# Designing a helical minibinder for methylthioribulose-1-phosphate dehydratase

Target, the Sorangium cellulosum enzyme: MSVRGTSFASFSSVAAELIELSRFCHERGWTPATSGNFSARLGDGSLAITASGRPKGALGVSDIVVVNADGRLTGPSPARPSAETALHCQLYRHSSEIGAVAHTHSRAATVLSRRCAQEGYVTLSGYEVAKALSGMTTHTATVLLPVFVNTQDIRRLAEDVDAFMSAHPPVYGYLIAGHGLYTWGSDIASTIRHIEAIEFMLDCALLEGGLS

Starting binder: SRRRDRRRRLKRKAFERFRAFLRKLWAEFRKLLRKSGKDDDNKDSKERIKRLFVAYIKFHAKFFELFMRELQ

Backbone model:
């Protein structure tokens, strides 16, 4: 039986995993410039999240900050948390099963969310890789991603997402028009699997649309 | 037949779930409207919230359509 470690000890291992997740996404071209942000739960109920304005392929531990459930720093920090921290906080408040959150600005997510903004969703149907998503049992392997309006009013956007998620069965992720993708999992490993699967499907959908 | 009866029961269950989603969506929409009613600059806010409601209905309708296809 292990005793739960100190908050700082949990921080070190989570920060290393977040850096790995961030590098994984950056190597695939999903976090151009300083875009993208990633977070995970810590053992004490606080959140580790990437700092604002840092290149996602070159993060160090000092680029990972700790915030409480409301997105406020829990202590002195050399960096400010992501400007989109409220969107992460909304997801963690929505479900205790969410252990990590990933946000990317891939070309496929950006273009498809812009093209489908008026319709309000992207449909990913018939791609085998969808079965990598946790709990996917559909015979059609269909994923439906809602598209929200892009805005700099992040708290308002979080409220809109929360209203949607409170009225709808769980989705695997959502898009922000012309902006990017949010997805999550029960831990960092499952979040890597989810972001890879969803980004692959978005790429396929974009390529198929370009051939018509 | 027993297969036809099962499919009918599944379709009825699906319609019941769709109606439950609409009730939840209406409840969330009313919450957003109550918040915006306290904002004196509220005409644009109320139009935004109405557009959100329409968008969410469209999403739920698409979700239901896809679910019903799986019952074939």
């Amino acid at each position: 039986m292990s005793v739960r470690g100190t908050s700082f000890a949990s921080f070190s291992s989570v920060a290393a995993e977040l850096i790995e997740l961030s590098r994984f996404c950056h190597e695939r071209g999903w976090t151009p410039a300083t875009s993208g942000n990633f977070s995970a739960r810590l053992g004490d109920g606080s959140l580790a999240i990437t700092a604002s304005g840092r290149p996602k392929g070159a993060l160090g531990v000092s680029d990972i900050v700790v915030v409480n459930a409301d997105g406020r720093l829990t202590g002195p920090s050399p960096a400010r948390p992501s400007a989109e921290t409220a969107l992460h906080c909304q997801l963690y408040r929505h479900s205790s099963e969410i252990g990590a959150v990933a946000h990317t600005h891939s070309r496929a997510a950006t273009v498809l969310s812009r093209r489908c903004a008026q319709e309000g969703y992207v449909t990913l149907s018939g791609y085998e890789v969808a079965k990598a998503l946790s709990g996917m049992t559909t015979h059609t392997a269909t994923v439906l991603l809602p598209v929200f309006v892009n805005t700099q009013d992040i708290r308002r956007l979080a409220e809109d997402v929360d209203a949607f998620m409170s009225a709808h069965p769980p989705v695997y992720g959502y898009l922000i028009a012309g902006h990017g993708l949010y997805t999550w999992g029960s831990d960092i490993a499952s979040t890597i699997r989810h972001i890879e699967a969803i980004e692959f499907m978005l790429d396929c959908a974009l390529l198929e649309g370009g051939l018509s | 037949s027993r297969r036809r009866d099962r499919r009918r029961r599944l379709k009825r269950k699906a319609f019941e779930r769709f109606r439950a989603f609409l009730r939840k969506l209406w409840a969330e929409f009313r919450k957003l409207l109550r918040k915006s009613g306290k904002d004196d600059d509220n005409k644009d806010s109320k139009e935004r919230i109405k557009r959100l409601f329409v968008a969410y209905i469209k999403f739920h309708a698409k979700f239901f359509e896809l679910f019903m296809r799986e019952l074939q």

The site combines a target helix running from Arg156 to Ala167, the following loop with His168 and Pro169, and strands carrying Tyr121, Leu144, Pro146 and Phe148. Binder helix 1 lies against the target helix and loop, while helix 2 also crosses the strands.

All structures and outcomes here are computed predictions, not measurements. Each round is compared with the parent sequence, the best design up to that point.

## The strands and the Pro169 loop

Round 1 makes the substitution K62Y, at a lysine resting on the target's Tyr121 and Leu144. Predicted binding is far weaker, and no reliable binding arrangement emerges. A slender, flexible chain may fit this surface where a rigid ring cannot.

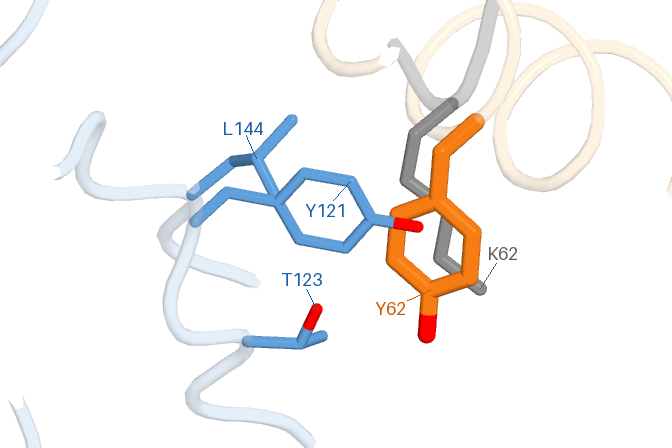
K62Y near Tyr121 and Leu144, with the old side chain gray, the new one orange and target residues blue. Throughout, dashed lines are the polar contacts of just the one model drawn; a bond that most other predictions lack is treated as absent in the text.

Round 2 introduces F21M, replacing a ring that lies against the target's Pro169. The variant underperforms badly in silico and cannot be placed with confidence. Aromatic rings stack well on proline, an interaction methionine probably reproduces poorly.

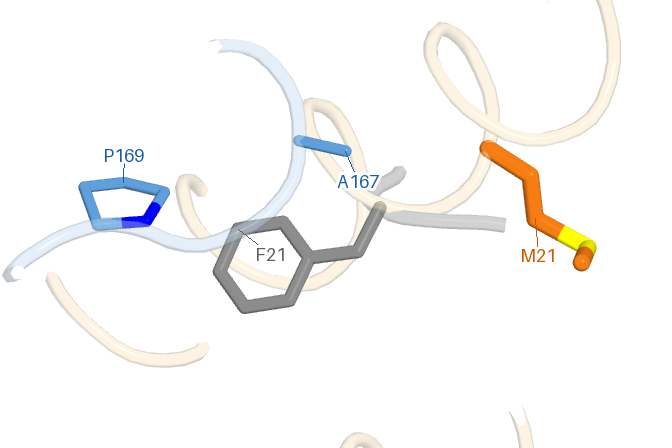
F21M beside the target's Ala167 and Pro169.

Round 3 combines F21Y+K35I+K62A. Binder Phe21 and Lys62 make the contacts just described, and Lys35 forms a salt bridge with the target's Glu159. The calculation strongly disfavors the set, leaving its position uncertain. Removing a charge pair and shortening residue 62 could both matter, but their effects cannot be separated.

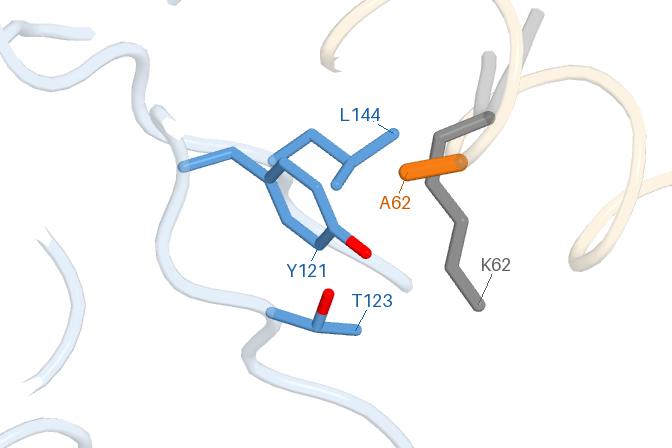
K62A with target residues Tyr121, Thr123 and Leu144.

## Along the target helix and across the strands

In round 4, L32I+K35R+L66R alters the Lys35 salt bridge and two leucines: binder Leu32 touches the target's Ala163, and Leu66 covers its Thr142 and Leu144. These substitutions are expected to reduce affinity sharply, and they yield no dependable complex. Placing a charge on a largely nonpolar patch is one possible cause.

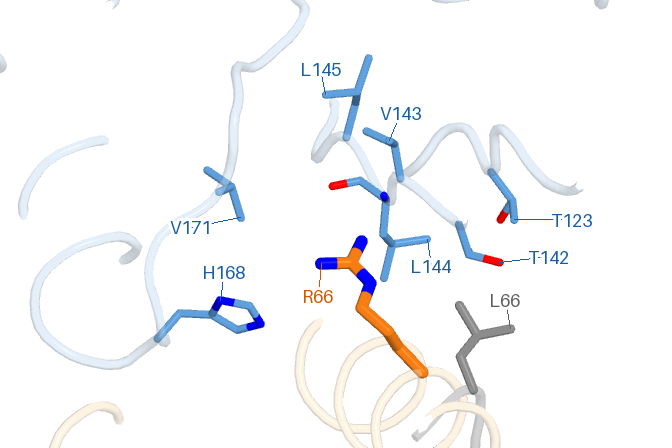
L66R among the target's Thr142, Leu144 and neighboring residues.

Round 5 tests E28Y, where the glutamate lies along the target's Ala163 and Ser166. Predicted binding is weaker. Tyrosine keeps Ala163 but loses Ser166, and binder Leu25 leaves the target's Ala167, suggesting that the ring disturbs the fit between the helices.

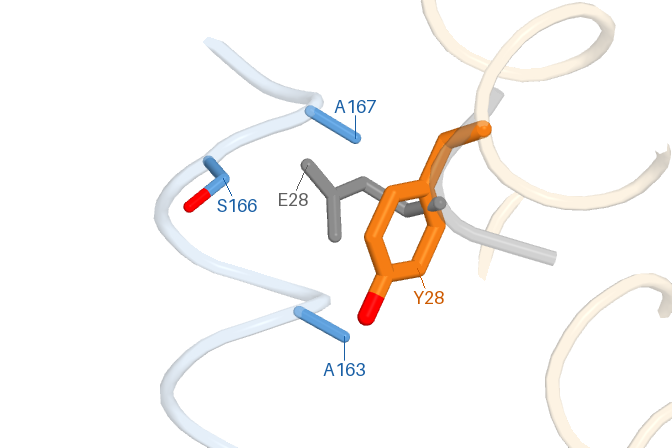
E28Y facing the target's Ala163, Ser166 and Ala167.

Round 6 changes the same glutamate and two aromatics with E28D+Y56Q+F59I. Binder Tyr56 contacts the target's Phe148 and Phe164 and hydrogen-bonds to its Asp160 backbone. Binder Phe59 nestles among Tyr121, Leu144, Pro146, Phe164 and His168. The trio is heavily disfavored by the calculation, with no settled placement. Losing both rings plausibly strips away much of the central packing.

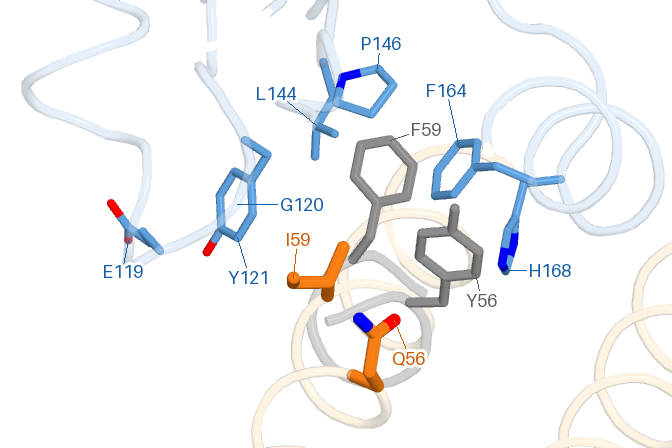
F59I and Y56Q near the target's Tyr121, Leu144, Pro146 and Phe164.

Round 7 applies F59Y alone to the ring in that pocket. It outperforms the parent sequence in silico and is carried forward. Tyrosine retains the packing and adds a hydrogen bond to the target's Leu144 backbone, while binder Glu70 gains contact with the target's Thr140. The likely benefit is a hydroxyl that finds a polar partner without displacing the ring.

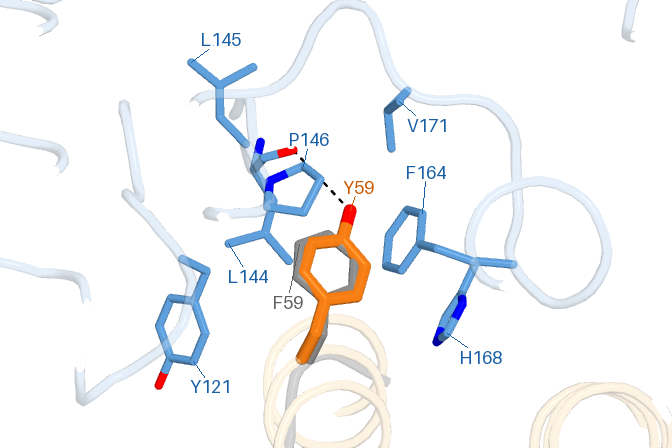
F59Y surrounded by the target's Tyr121, Leu144, Pro146, Phe164 and His168.

## Around Ala163, Phe164 and Pro169

Round 8 brings F21Y+E28S+F63M. Binder Phe21 meets the target's Pro169, Glu28 its Ala163 and Ser166, and Phe63 its Leu144 and Pro169. Predicted binding is much weaker. Tyr21 and Met63 keep the same partners, while Ser28 trades its packing for a hydrogen bond to the Ala163 backbone. These modest contact changes do not readily explain so large a drop.

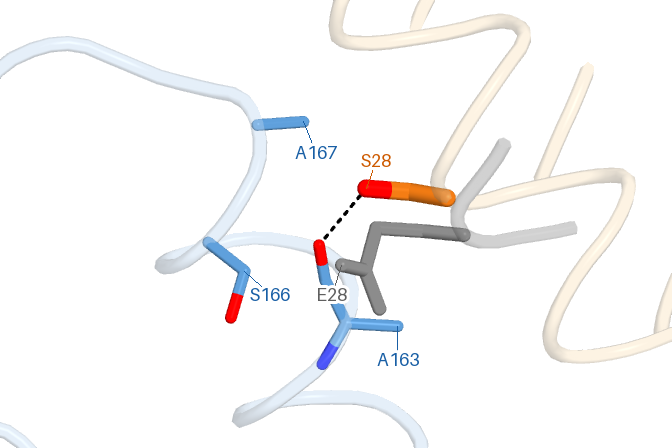
E28S opposite the target's Ala163, Ser166 and Ala167.

Round 9 tries Y56W. In the current parent sequence, Tyr56 touches the target's Phe148 and Phe164, bonds to the Asp160 backbone, and uses its own backbone to hydrogen-bond with His168. The substitution is expected to reduce affinity. Tryptophan contacts Ala163, Phe164 and His168, and binder Glu28 gains Ala167, but Phe148 and both hydrogen bonds are lost. The larger ring seems to sit less well in these surroundings.

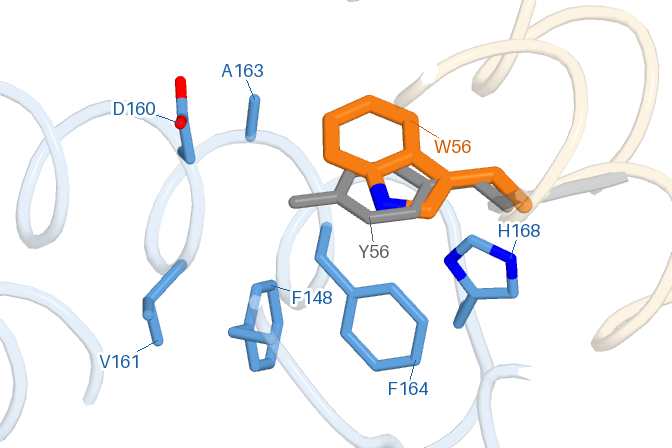
Y56W among the target's Phe148, Asp160, Ala163, Phe164 and His168.

## Helix 2 and the Asp160 region

Round 10 makes R48Y+F63Y+E70D. Binder Arg48 pairs with the target's Asp160 while lying against the like-charged Arg156, and Phe63 covers Leu144 and Pro169. Binder Glu70 touches the target loop from Thr138 to Thr140, hydrogen-bonding to His139 and Thr140. The design underperforms by a wide margin in silico and lacks a trustworthy bound structure. Removing the salt bridge and shortening the acid may loosen both ends of the helix.

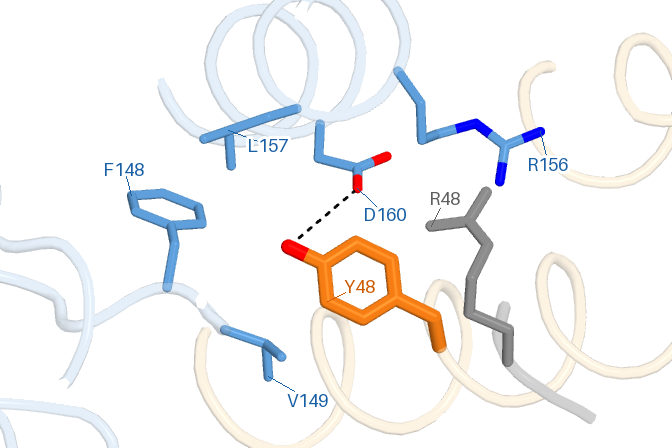
R48Y near the target's Phe148, Arg156 and Asp160.

Round 11 introduces K24E+L52H+Y56Q. Binder Lys24 rests on the target's Ala167, Leu52 on its Asp160, and Tyr56 against Phe148 and Phe164. A large loss of affinity is predicted, with no convincing docking. Glutamine at 56 again removes a central ring, though it is never tested alone.

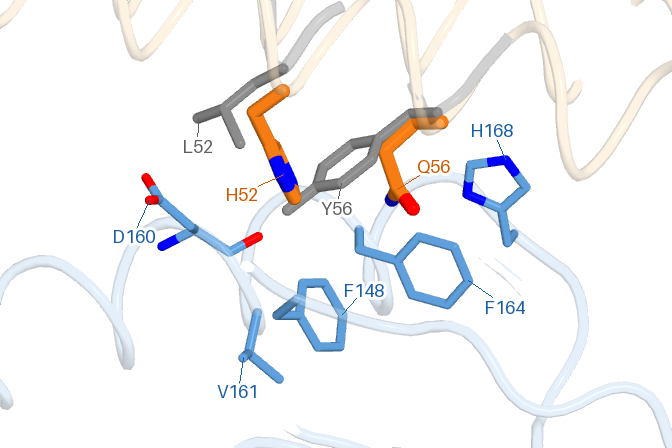
Y56Q and L52H beside the target's Phe148, Asp160 and Phe164.

Round 12 tests K46D, at a helix 2 lysine with no lasting target contact. The calculation strongly disfavors it. Aspartate also stays clear of the target, and binder Leu25 loses the target's Ala167. That hardly explains the size of the effect; charge reversal or aspartate's poor helix propensity may contribute.

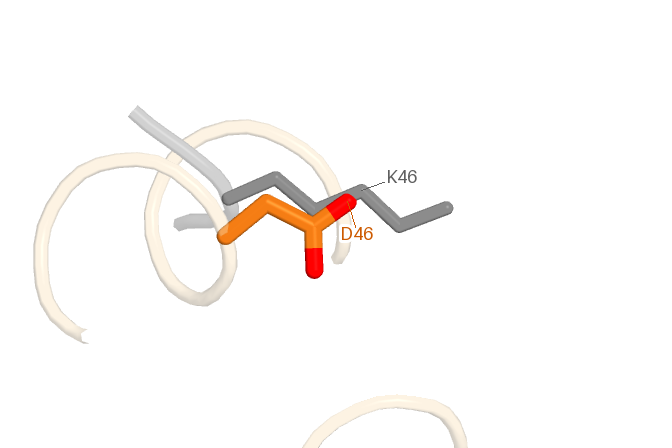
K46D, with no target residue close enough to draw.

## Around His168 and the interface rim

Round 13 combines R17Q+Y56W+H60L. Binder Arg17 has no persistent target partner, Tyr56 holds the contacts described in round 9, and His60 leans on the target's His168. The set is expected to enhance affinity and becomes the parent sequence.

Trp56 now touches the target's Phe148, Asp160, Ala163, Phe164 and His168, keeping its backbone hydrogen bond to His168. Leu60 retains the His168 contact, Gln17 stays off the target, and binder Phe21 gains Ala167. Since Y56W alone was disfavored, the gain depends on one or both companions. Leucine, one helical turn away, may help the tryptophan settle.

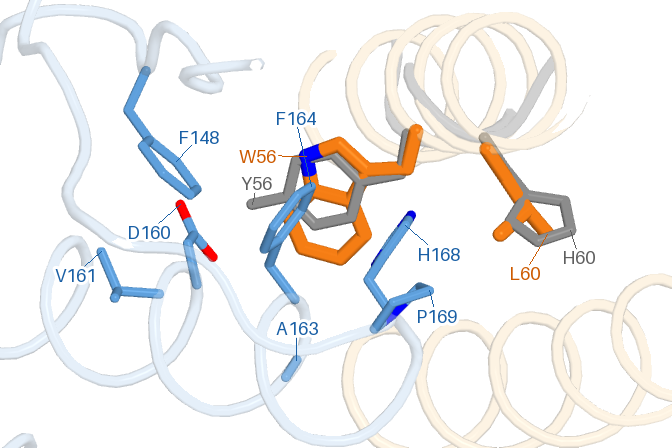
Y56W and H60L near the target's Phe148, Phe164 and His168.

Round 14 makes A55R, at an alanine that does not consistently reach the target. Predicted binding is essentially unchanged, so the parent sequence stays. Arginine hydrogen-bonds to the target backbone at Ala117 and Val147, but binder Lys58 loses its bond to the Gln118 backbone. Gain and loss may cancel.

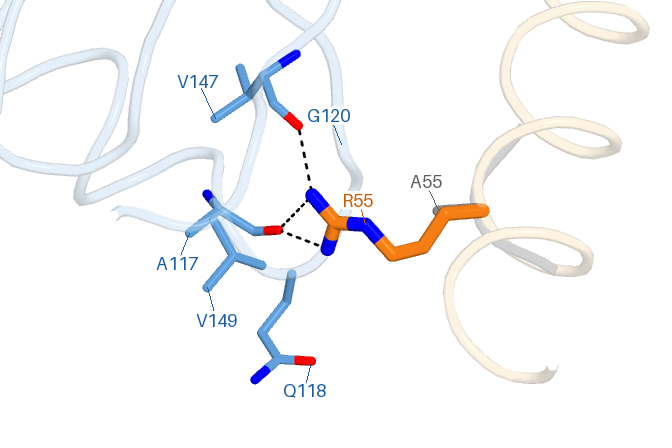
A55R near the target's Ala117, Gln118 and Val147.

Round 15 tries E28Y+L71A+Q72D. Binder Glu28 lies on the target's Ala163 and Ser166, while Leu71 and Gln72 make no regular target contact. The variant underperforms in silico. The new terminal residues remain uninvolved, and Tyr28 again loses Ser166, consistent with the poorer fit inferred in round 5.

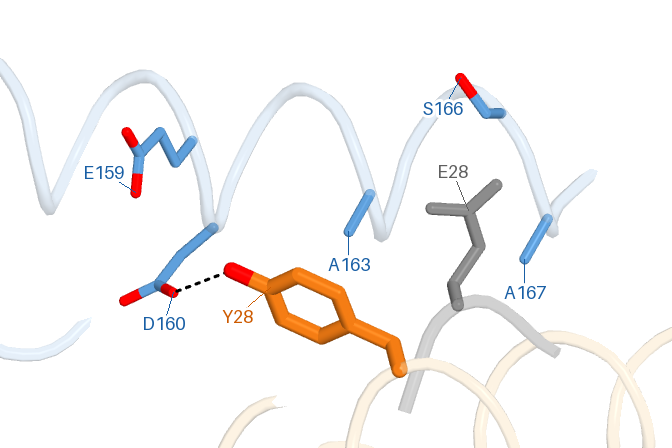
E28Y alongside the target's Ala163, Ser166 and Ala167.

## The whole interface

The best design comes from round 13 and carries R17Q+Y56W+F59Y+H60L. It far outperforms the starting binder in silico, and its interface is predicted with confidence.

Final binder: SRRRDRRRRLKRKAFEQFRAFLRKLWAEFRKLLRKSGKDDDNKDSKERIKRLFVAWIKYLAKFFELFMRELQ

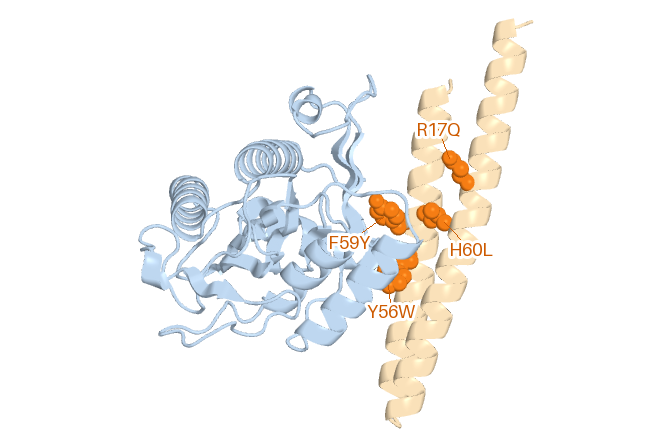
The final complex, with the target pale blue, the binder pale orange and side chains that differ from the start as orange spheres.

The predictions favor an aromatic center on binder helix 2. Tyrosine at 59 fills the target pocket around Pro146 and bonds to the Leu144 backbone. Position 56 suits a ring against the target's Phe148 and Phe164, with tryptophan favored only in the company of Gln17 and Leu60.

Around this center, the favored binder keeps Phe21 and Phe63 on the target's Pro169, Lys62 across Tyr121 and Leu144, and Glu28 along Ala163 and Ser166. It also retains Arg48 for the target's Asp160, Leu66 for Thr142 and Glu70 for His139 and Thr140, although these and Phe63 were changed only in combinations.

The calculations argue against tyrosine at binder positions 28 or 62, methionine at 21, and aspartate at 46, even though that position lies off the interface. Combinations that remove the ring at 56 are also disfavored.